# Designing a minibinder against a putative Shewanella quinol monooxygenase

The target is a putative quinol monooxygenase from Shewanella.

Target sequence: MPKILLTGYIQFPQNTSDEDLACIRAELAIHSQLTLNEVGCIRFKVAQNIIDPLRFDVEETFIDKAAFECHQQRVKHSNWCKVSQSASRHYSTSEI

Starting binder sequence: MSLEEMERILEEMIERLMERLHELYDERRGSSGRRAAIPIVVFIILFLLQILNYVKRERRRQQQ

The predicted pose of the binder on its target:
């Protein structure tokens, strides 16, 4: 079963307030730990971009497609999804 | 108390706190007193998640 690699970034709008950005960072920390605790998660790294504080660079690896899909289902109902609804997502997914 | 029981208890505690946090986000726009609780709940969740991660690693180590 091939592993799934997701890379890319999340871009929040320029009108995102400092208060909303603080909530985004807090929920990202929770989301990251929840993802790392998922059985099929090999790697999960999301980091605020050094130059653009409204951009978050993403790298995720899952043991197989089933684990990746399970993760996506959890995300759909998460607080992370709620606080990050305004962002555009720019991902590339591949098998490795 | 076994590591398995500890893991289960931590998962239940975290789940209930995440439900509470979700409720606090829904109330955020209406009550400043409830908004003050958000950073506290986030901190507790993150702390418990660190403990849970350690317990999961220790269980895997012991089960080899």
């Amino acid at each position: 079963m091939p592993k799934i690699l997701l890379t890319g970034y999340i871009q929040f709008p320029q009108n995102t307030s400092d208060e909303d950005l603080a909530c985004i960072r807090a929920e990202l920390a929770i989301h990251s730990q929840l993802t790392l605790n998922e059985v099929g998660c090999i790697r999960f790294k999301v980091a605020q971009n050094i130059i653009d504080p409204l951009r978050f660079d993403v790298e995720e690896t899952f043991i197989d497609k089933a684990a990746f899909e399970c993760h996506q289902q959890r995300v759909k109902h998460s607080n992370w999804c709620k606080v990050s609804q305004s962002a555009s997502r720019h991902y590339s997914t591949s098998e490795i | 108390m076994s590591l398995e029981e500890m893991e289960r208890i931590l998962e239940e505690m975290i789940e209930r706190l995440m439900e509470r946090l979700h409720e606090l986000y829904d109330e955020r726009r209406g009550s400043s007193g409830r908004r003050a609780a958000i950073p506290i709940v986030v901190f507790i969740i993150l702390f418990l998640l660190q403990i849970l991660n350690y317990v999961k690693r220790e269980r895997r180590r012991q089960q080899q």

Every structure and binding effect here is a computer prediction, not a measurement.

## Around the target's Asn79 and Gln33

Does M18D, in the binder's first helix, sacrifice binding strength?

Prediction: No, strength improves greatly. Met18 rests against the target's Leu34, whereas Asp18 hydrogen-bonds to the target's Asn79 through side chain and backbone. Binder Asn53 also gains hydrogen bonds to the target's Gln33 and Asn37. These polar links apparently outweigh placing a negative charge near the target's Glu27. This candidate becomes the template, the best design so far, on which further substitutions are made.

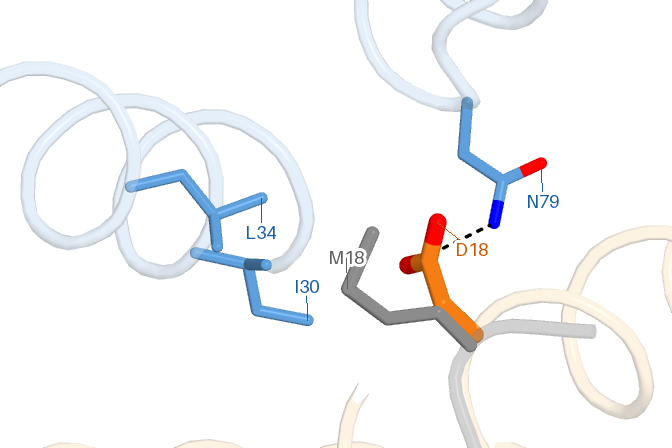
M18D near the target's Ile30, Leu34 and Asn79, with the old side chain gray, the new one orange and target residues blue. Here and below, any dashes link polar atoms that lie close in one sampled model; some don't hold up in repeat predictions, and the text doesn't count them.

Is binding tighter, looser or the same with Q50L, in the second helix?

Prediction: Much looser. Binder Gln50 only grazes the target's Gln33 in this template, and Leu50 makes no lasting contact. So small a change in contacts does not explain so large a loss. Gln50 stays.

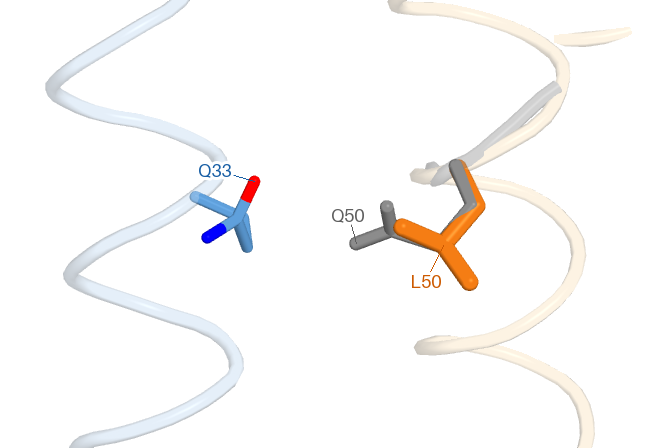
Q50L beside the target's Gln33.

True or false: the N53D candidate and the template bind about equally?

Prediction: False; the candidate binds far worse. Asn53, on the second helix, hydrogen-bonds to the target's Gln33 and Asn37, while Asp53 holds neither. Aspartate has nearly the same shape, but it cannot donate a hydrogen bond, and its charge may be unwelcome here. Asn53 is kept for now.

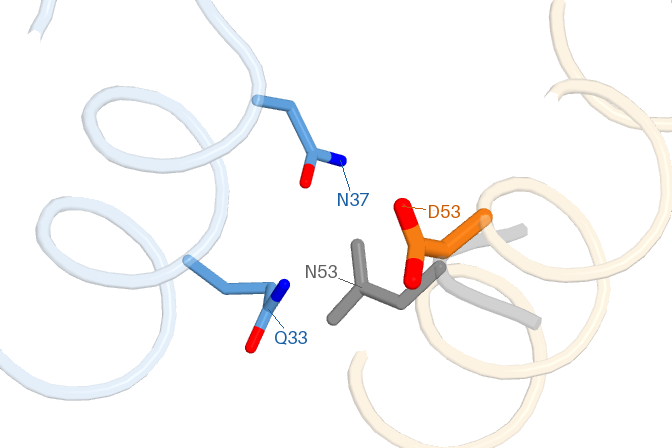
N53D with the target's Gln33 and Asn37.

How does H22S, in the first helix, rate as a change to binding?

Prediction: Beneficial, most likely. His22 hydrogen-bonds to the target's Asn79 and leans on its Lys82. Ser22 keeps the Asn79 bond and adds side-chain and backbone hydrogen bonds to Lys82, suggesting that a small hydroxyl suits this polar patch better than a ring. H22S joins the template.

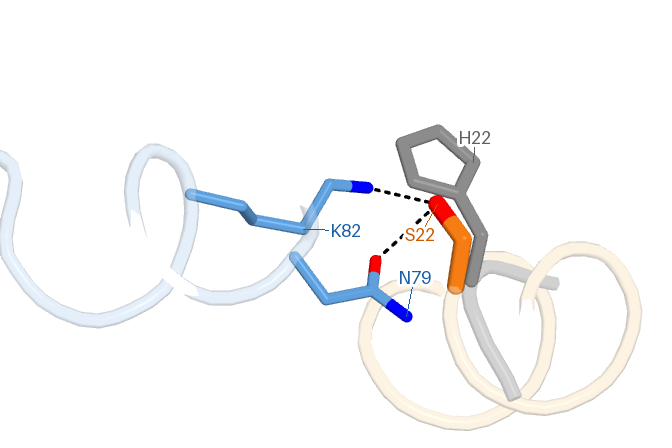
H22S with the target's Asn79 and Lys82.

## Facing the target's Glu27, Ile30 and their neighbors

If only improved binding earns a place, does the combination of L21E, R28Y and L52E qualify?

Prediction: It doesn't; binding drops sharply. In the first helix, Glu21 replaces a lightly touching leucine and hydrogen-bonds to the target's Asn79, but brings another negative charge near its Glu27. In the loop, Tyr28 gives up the arginine's salt bridges to the target's Glu19 and Asp20. Position 52 skims the target's Asn37 either way, and binder residues 22, 53 and 56 lose contacts. A more negative binder plausibly suits this acidic surface poorly, though no single substitution can be blamed. None is kept.

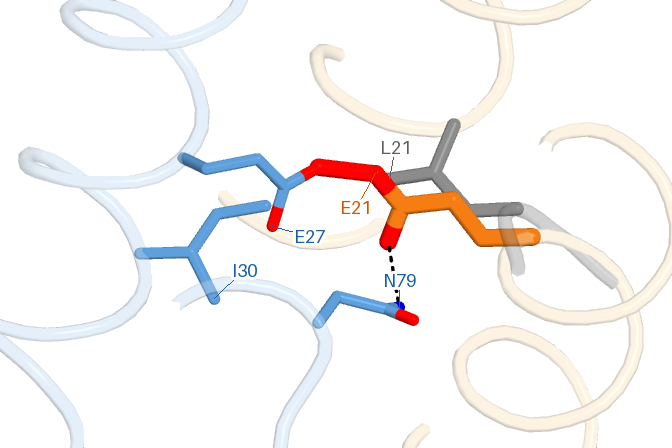
L21E with the target's Glu27, Ile30 and Asn79.

Does Y25R, in the first helix, cost binding strength?

Prediction: Yes, strength is lost. Tyr25 lies across the target's Cys23, Glu27, Asn79, Lys82 and Val83, and hydrogen-bonds to Glu27. Arg25 forms a salt bridge with Glu27 but packs only against that residue and Cys23, while binder Arg28 loses its salt bridges. The new charge pair seems a poor trade for the ring's broad coverage. Tyr25 stays.

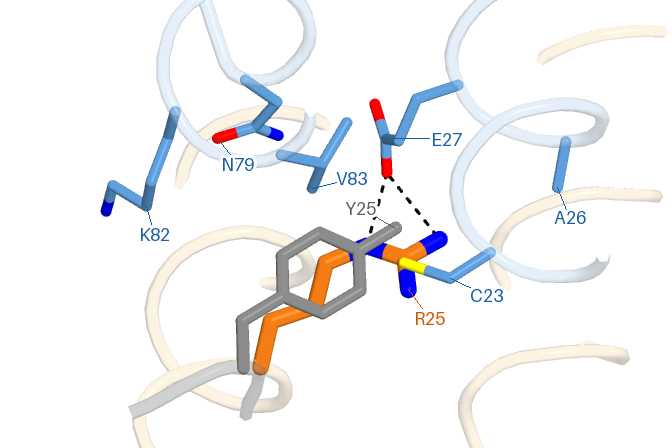
Y25R among the target's Cys23, Glu27, Asn79, Lys82 and Val83.

What is the verdict on L49T, in the second helix: tighter, looser or the same?

Prediction: Looser. Leu49 sits against the target's Ile30 and Gln33. Thr49 keeps Gln33 and gains a backbone hydrogen bond to the target's Asn37, but no longer reaches Ile30. A longer nonpolar side chain probably covers this spot better, and the template retains leucine.

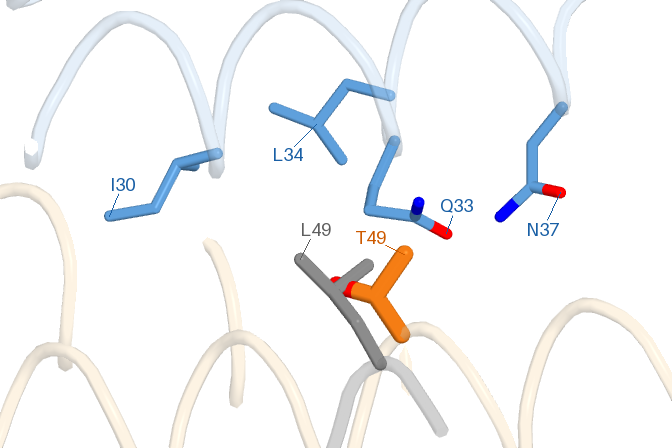
L49T with the target's Ile30, Gln33, Leu34 and Asn37.

True or false: a candidate carrying R29K, I45T and N53G binds about as well as the template?

Prediction: False; it binds better. Binder loop position 29 has no stable contact before or after, and Thr45 meets the target's Ile30 as isoleucine did. Gly53 gives up the hydrogen bonds to the target's Gln33 and Asn37, while binder Leu49 gains packing against the target's Leu34. The contacts do not clearly explain the gain, and no substitution can be credited alone. Since Asn53's bonds are dispensable here, the earlier aspartate may have suffered mainly from its charge. All three substitutions enter the template.

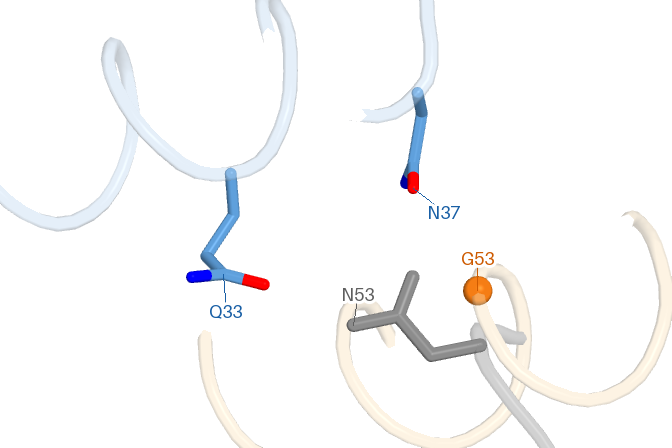
N53G with the target's Gln33 and Asn37.

How do Y25F, V42T and L52V rate together?

Prediction: Harmful to binding, most likely. Without the hydroxyl, binder Phe25 cannot hydrogen-bond to the target's Glu27, and it also leaves Asn79, Lys82 and Val83. In the second helix, the more polar Thr42 keeps the target's Ala26 but loses Ile30. Position 52 still only brushes the target's Asn37. The losses at 25 or 42 could each be responsible. The template is unchanged.

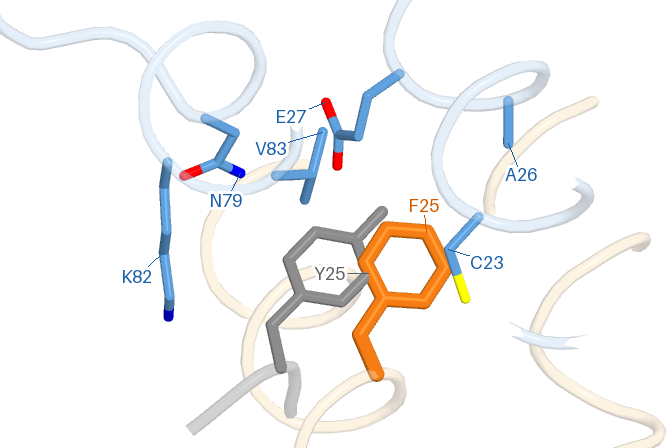
Y25F among the target's Cys23, Glu27, Asn79, Lys82 and Val83.

Does Q50I qualify as an improvement in binding?

Prediction: It doesn't; binding is flat. In this template, binder Gln50 hydrogen-bonds to the target's Gln33, and Ile50 packs against it instead. The earlier loss with leucine, on a different template, therefore shows no general ban on nonpolar residues here. Gln50 remains.

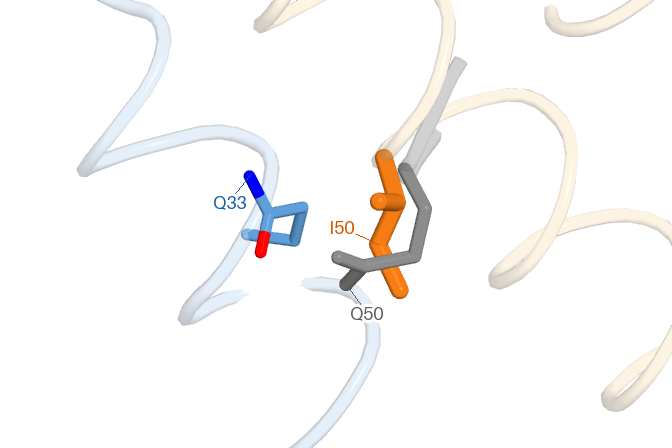
Q50I beside the target's Gln33.

Is binding strength sacrificed with Y25N?

Prediction: Yes, it is. Binder Asn25 preserves the hydrogen bond to the target's Glu27 but loses all the ring's packing, and binder Val42 comes away from the target's Ile30. Together with the arginine result, this suggests that a polar link to Glu27 is not enough without aromatic bulk. The template keeps Tyr25.

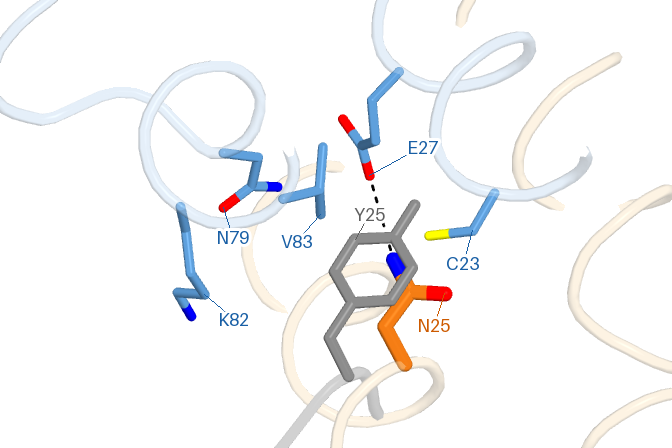
Y25N among the target's Cys23, Glu27, Asn79, Lys82 and Val83.

## Along the binder's helices

Tighter, looser or the same: where does F43A leave binding?

Prediction: About the same. Neither Phe43 nor Ala43, in the second helix, makes lasting contact with the target, so removing this ring appears to cost the interface little. The substitution is not adopted.

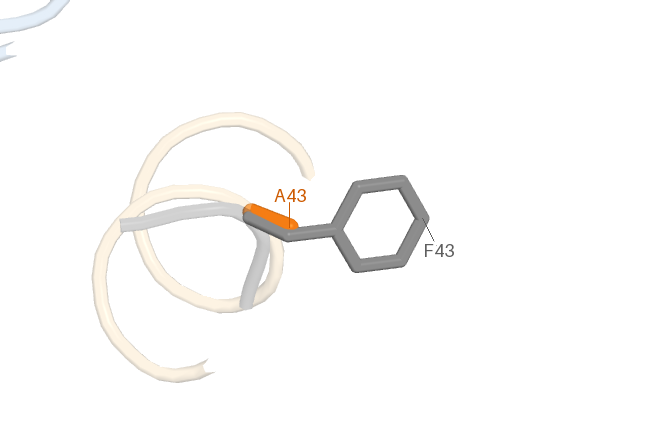
F43A, with no target residue close enough to draw.

True or false: the E12R candidate and the template bind about equally?

Prediction: True. Position 12, in the first helix, has no regular target partner with either charge. A positive charge probably needs to reach the target's acidic residues to help. Glu12 stays.

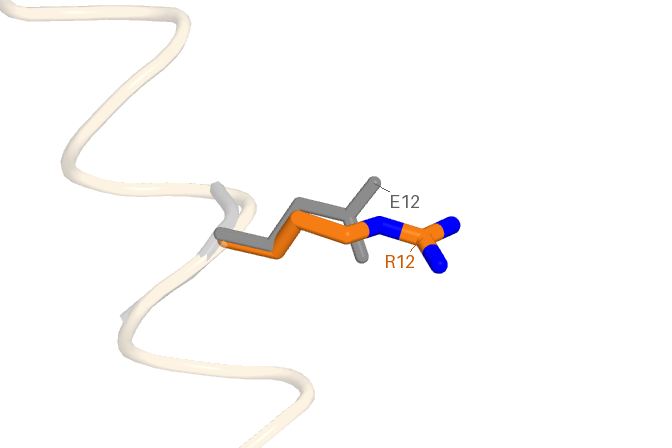
E12R, with no target residue near enough to show.

How does K56Y, late in the second helix, rate?

Prediction: Very harmful to binding, most likely. Binder Lys56 lies against the target's Asn37. With tyrosine, the complex cannot be modelled reliably, so its contacts are unknown. A bulky, rigid ring may fit badly where a flexible chain sat, but that is conjecture. Lys56 is retained.

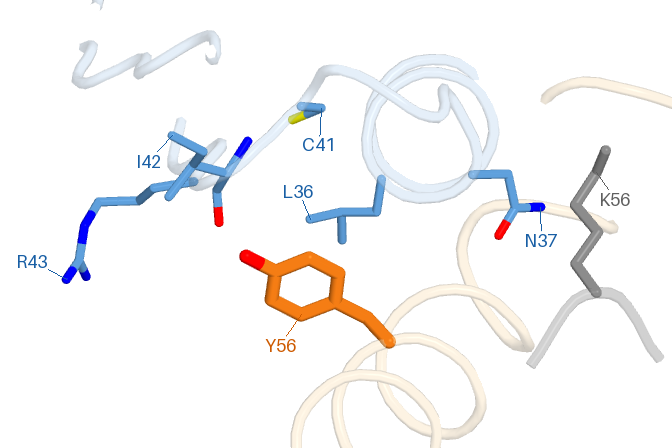
K56Y, laid onto the earlier design's pose, near the target's Leu36, Asn37, Cys41, Ile42 and Arg43.

With room only for gains in binding, does D18E make the cut?

Prediction: It doesn't; binding is essentially level. Binder Glu18 keeps the backbone hydrogen bond to the target's Asn79, with its charge near the target's Glu27. Binder Arg28 gains a salt bridge to the target's Glu19, while Tyr25 and Val42 lose some packing. Either acidic side chain seems acceptable, and Asp18 stays.

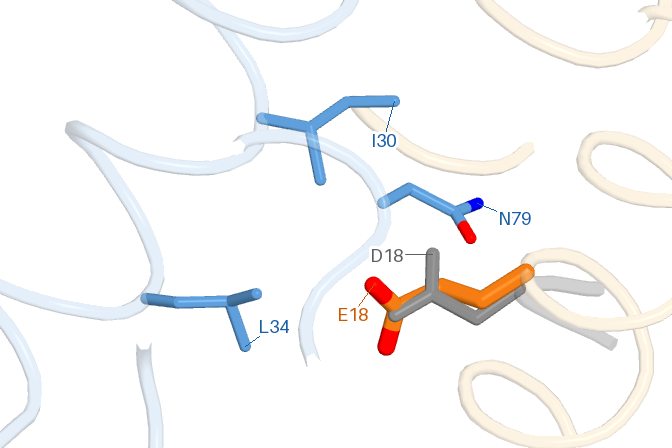
D18E near the target's Ile30, Leu34 and Asn79.

Does K56Q give up binding strength?

Prediction: No, strength is preserved. Binder Gln56 touches the target's Asn37 more faintly than lysine does. Neither the positive charge nor that packing looks essential, which fits the idea that tyrosine's shape caused the trouble. The template keeps Lys56.

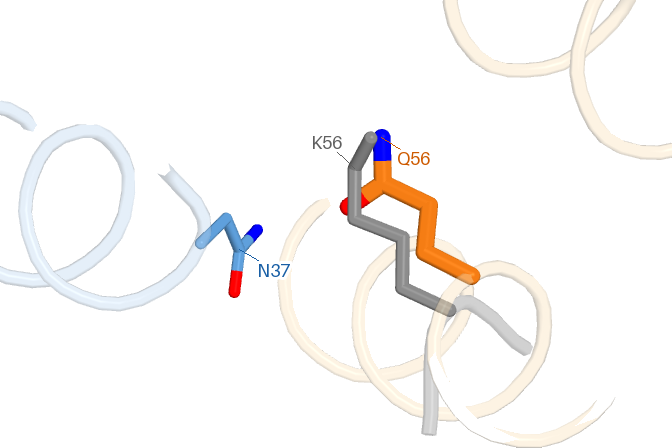
K56Q beside the target's Asn37.

What is the verdict on R35N, L46I and K56S together, all in the second helix?

Prediction: About the same binding. Binder Asn35 loses the arginine's salt bridge to the target's Glu19, and Ser56 lets go of the target's Asn37. Ile46 covers the target's Ala29 and Ile30 just as leucine does. The lost contacts may be minor, or offset by new ones such as binder Arg28 against the target's Cys23. None of the three is carried forward.

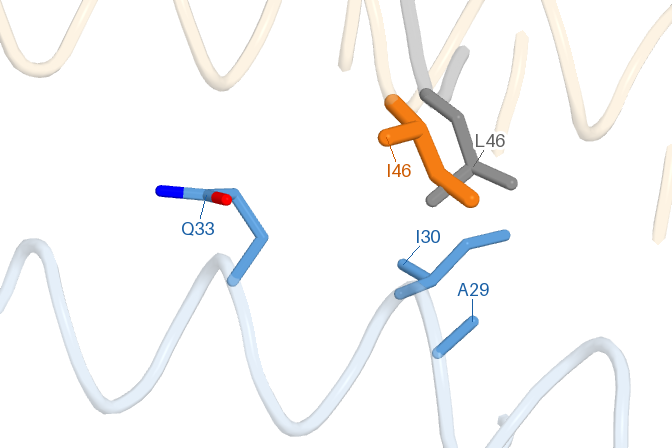
L46I with the target's Ala29, Ile30 and Gln33.

True or false: the Q50A candidate binds about as well as the template?

Prediction: True. Binder Ala50 drops the hydrogen bond to the target's Gln33 and makes no contact in its place. As with isoleucine, that bond appears to contribute little. Gln50 stays.

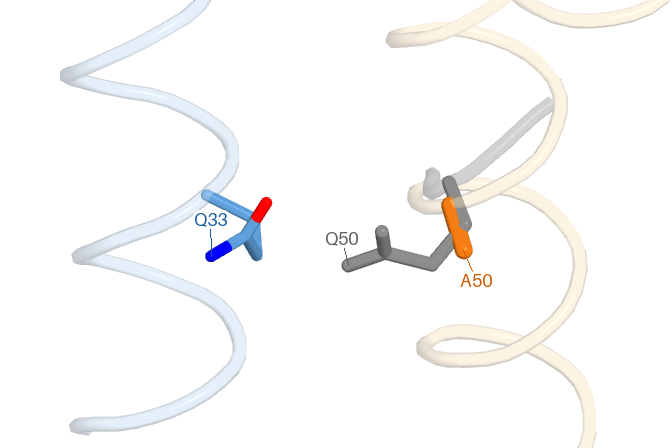
Q50A beside the target's Gln33.

How does P39A, early in the second helix, rate?

Prediction: Beneficial to binding, most likely. Neither residue holds a contact with the target, yet the nearby binder loop engages differently. Lys29 forms a salt bridge with the target's Asp20, and the Gly30 backbone hydrogen-bonds to its Glu19, although binder Arg35 loses its salt bridge there. Proline lacks the backbone NH that a helix uses, so alanine may let the helix settle and reposition the loop. P39A joins the template.

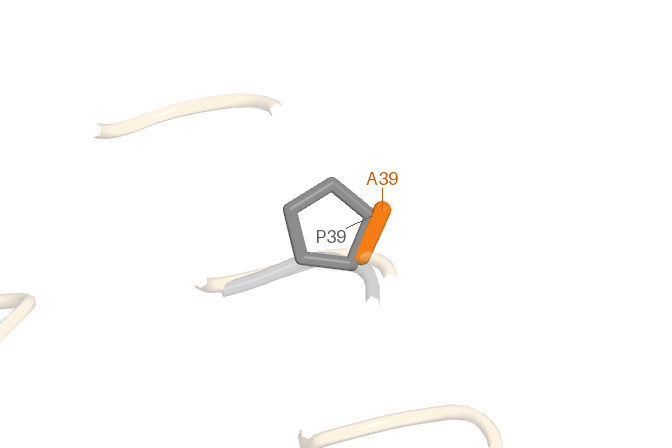
P39A, with no target residue within drawing range.

## The whole interface

The best design overall carries M18D, H22S, R29K, P39A, I45T and N53G. It is predicted to bind far better than the starting design, with a confidently modelled interface.

Final binder sequence: MSLEEMERILEEMIERLDERLSELYDERKGSSGRRAAIAIVVFITLFLLQILGYVKRERRRQQQ

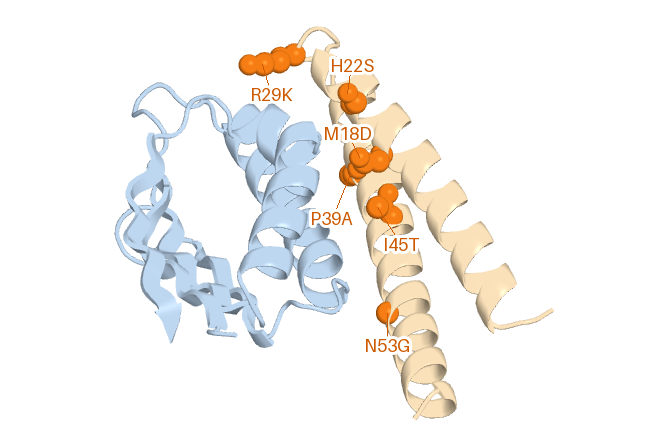
The final complex, with the target pale blue, the binder pale orange and side chains that differ from the start as orange spheres.

On the binder's first helix, the predictions favor tyrosine at 25, whose ring spans the target's Cys23, Asn79 and Val83 while its hydroxyl can meet Glu27. They favor aspartate or glutamate at 18, beside the target's Asn79, and a small hydrogen-bonding serine at 22, beside its Lys82. Binder Asp26 also pairs with Lys82, though it is never varied.

On the second helix, the predictions favor nonpolar cover for the target's Ala26, Ala29, Ile30 and Leu34: valine at 42, leucine or isoleucine at 46, and leucine at 49, with threonine accepted at 45. Alanine is preferred to proline at 39. Positive residues in and after the loop, finally Lys29 and Arg34, complement the target's Asp20 and Glu19.

Binder positions 12 and 43 appear tolerant, and 50 and 56 accept several side chains. The predictions argue against replacing Tyr25, shortening Leu49, or placing leucine at 50, aspartate at 53 or tyrosine at 56. They also disfavor adding acids at 21 and 52 while removing Arg28, a change tested only as a group.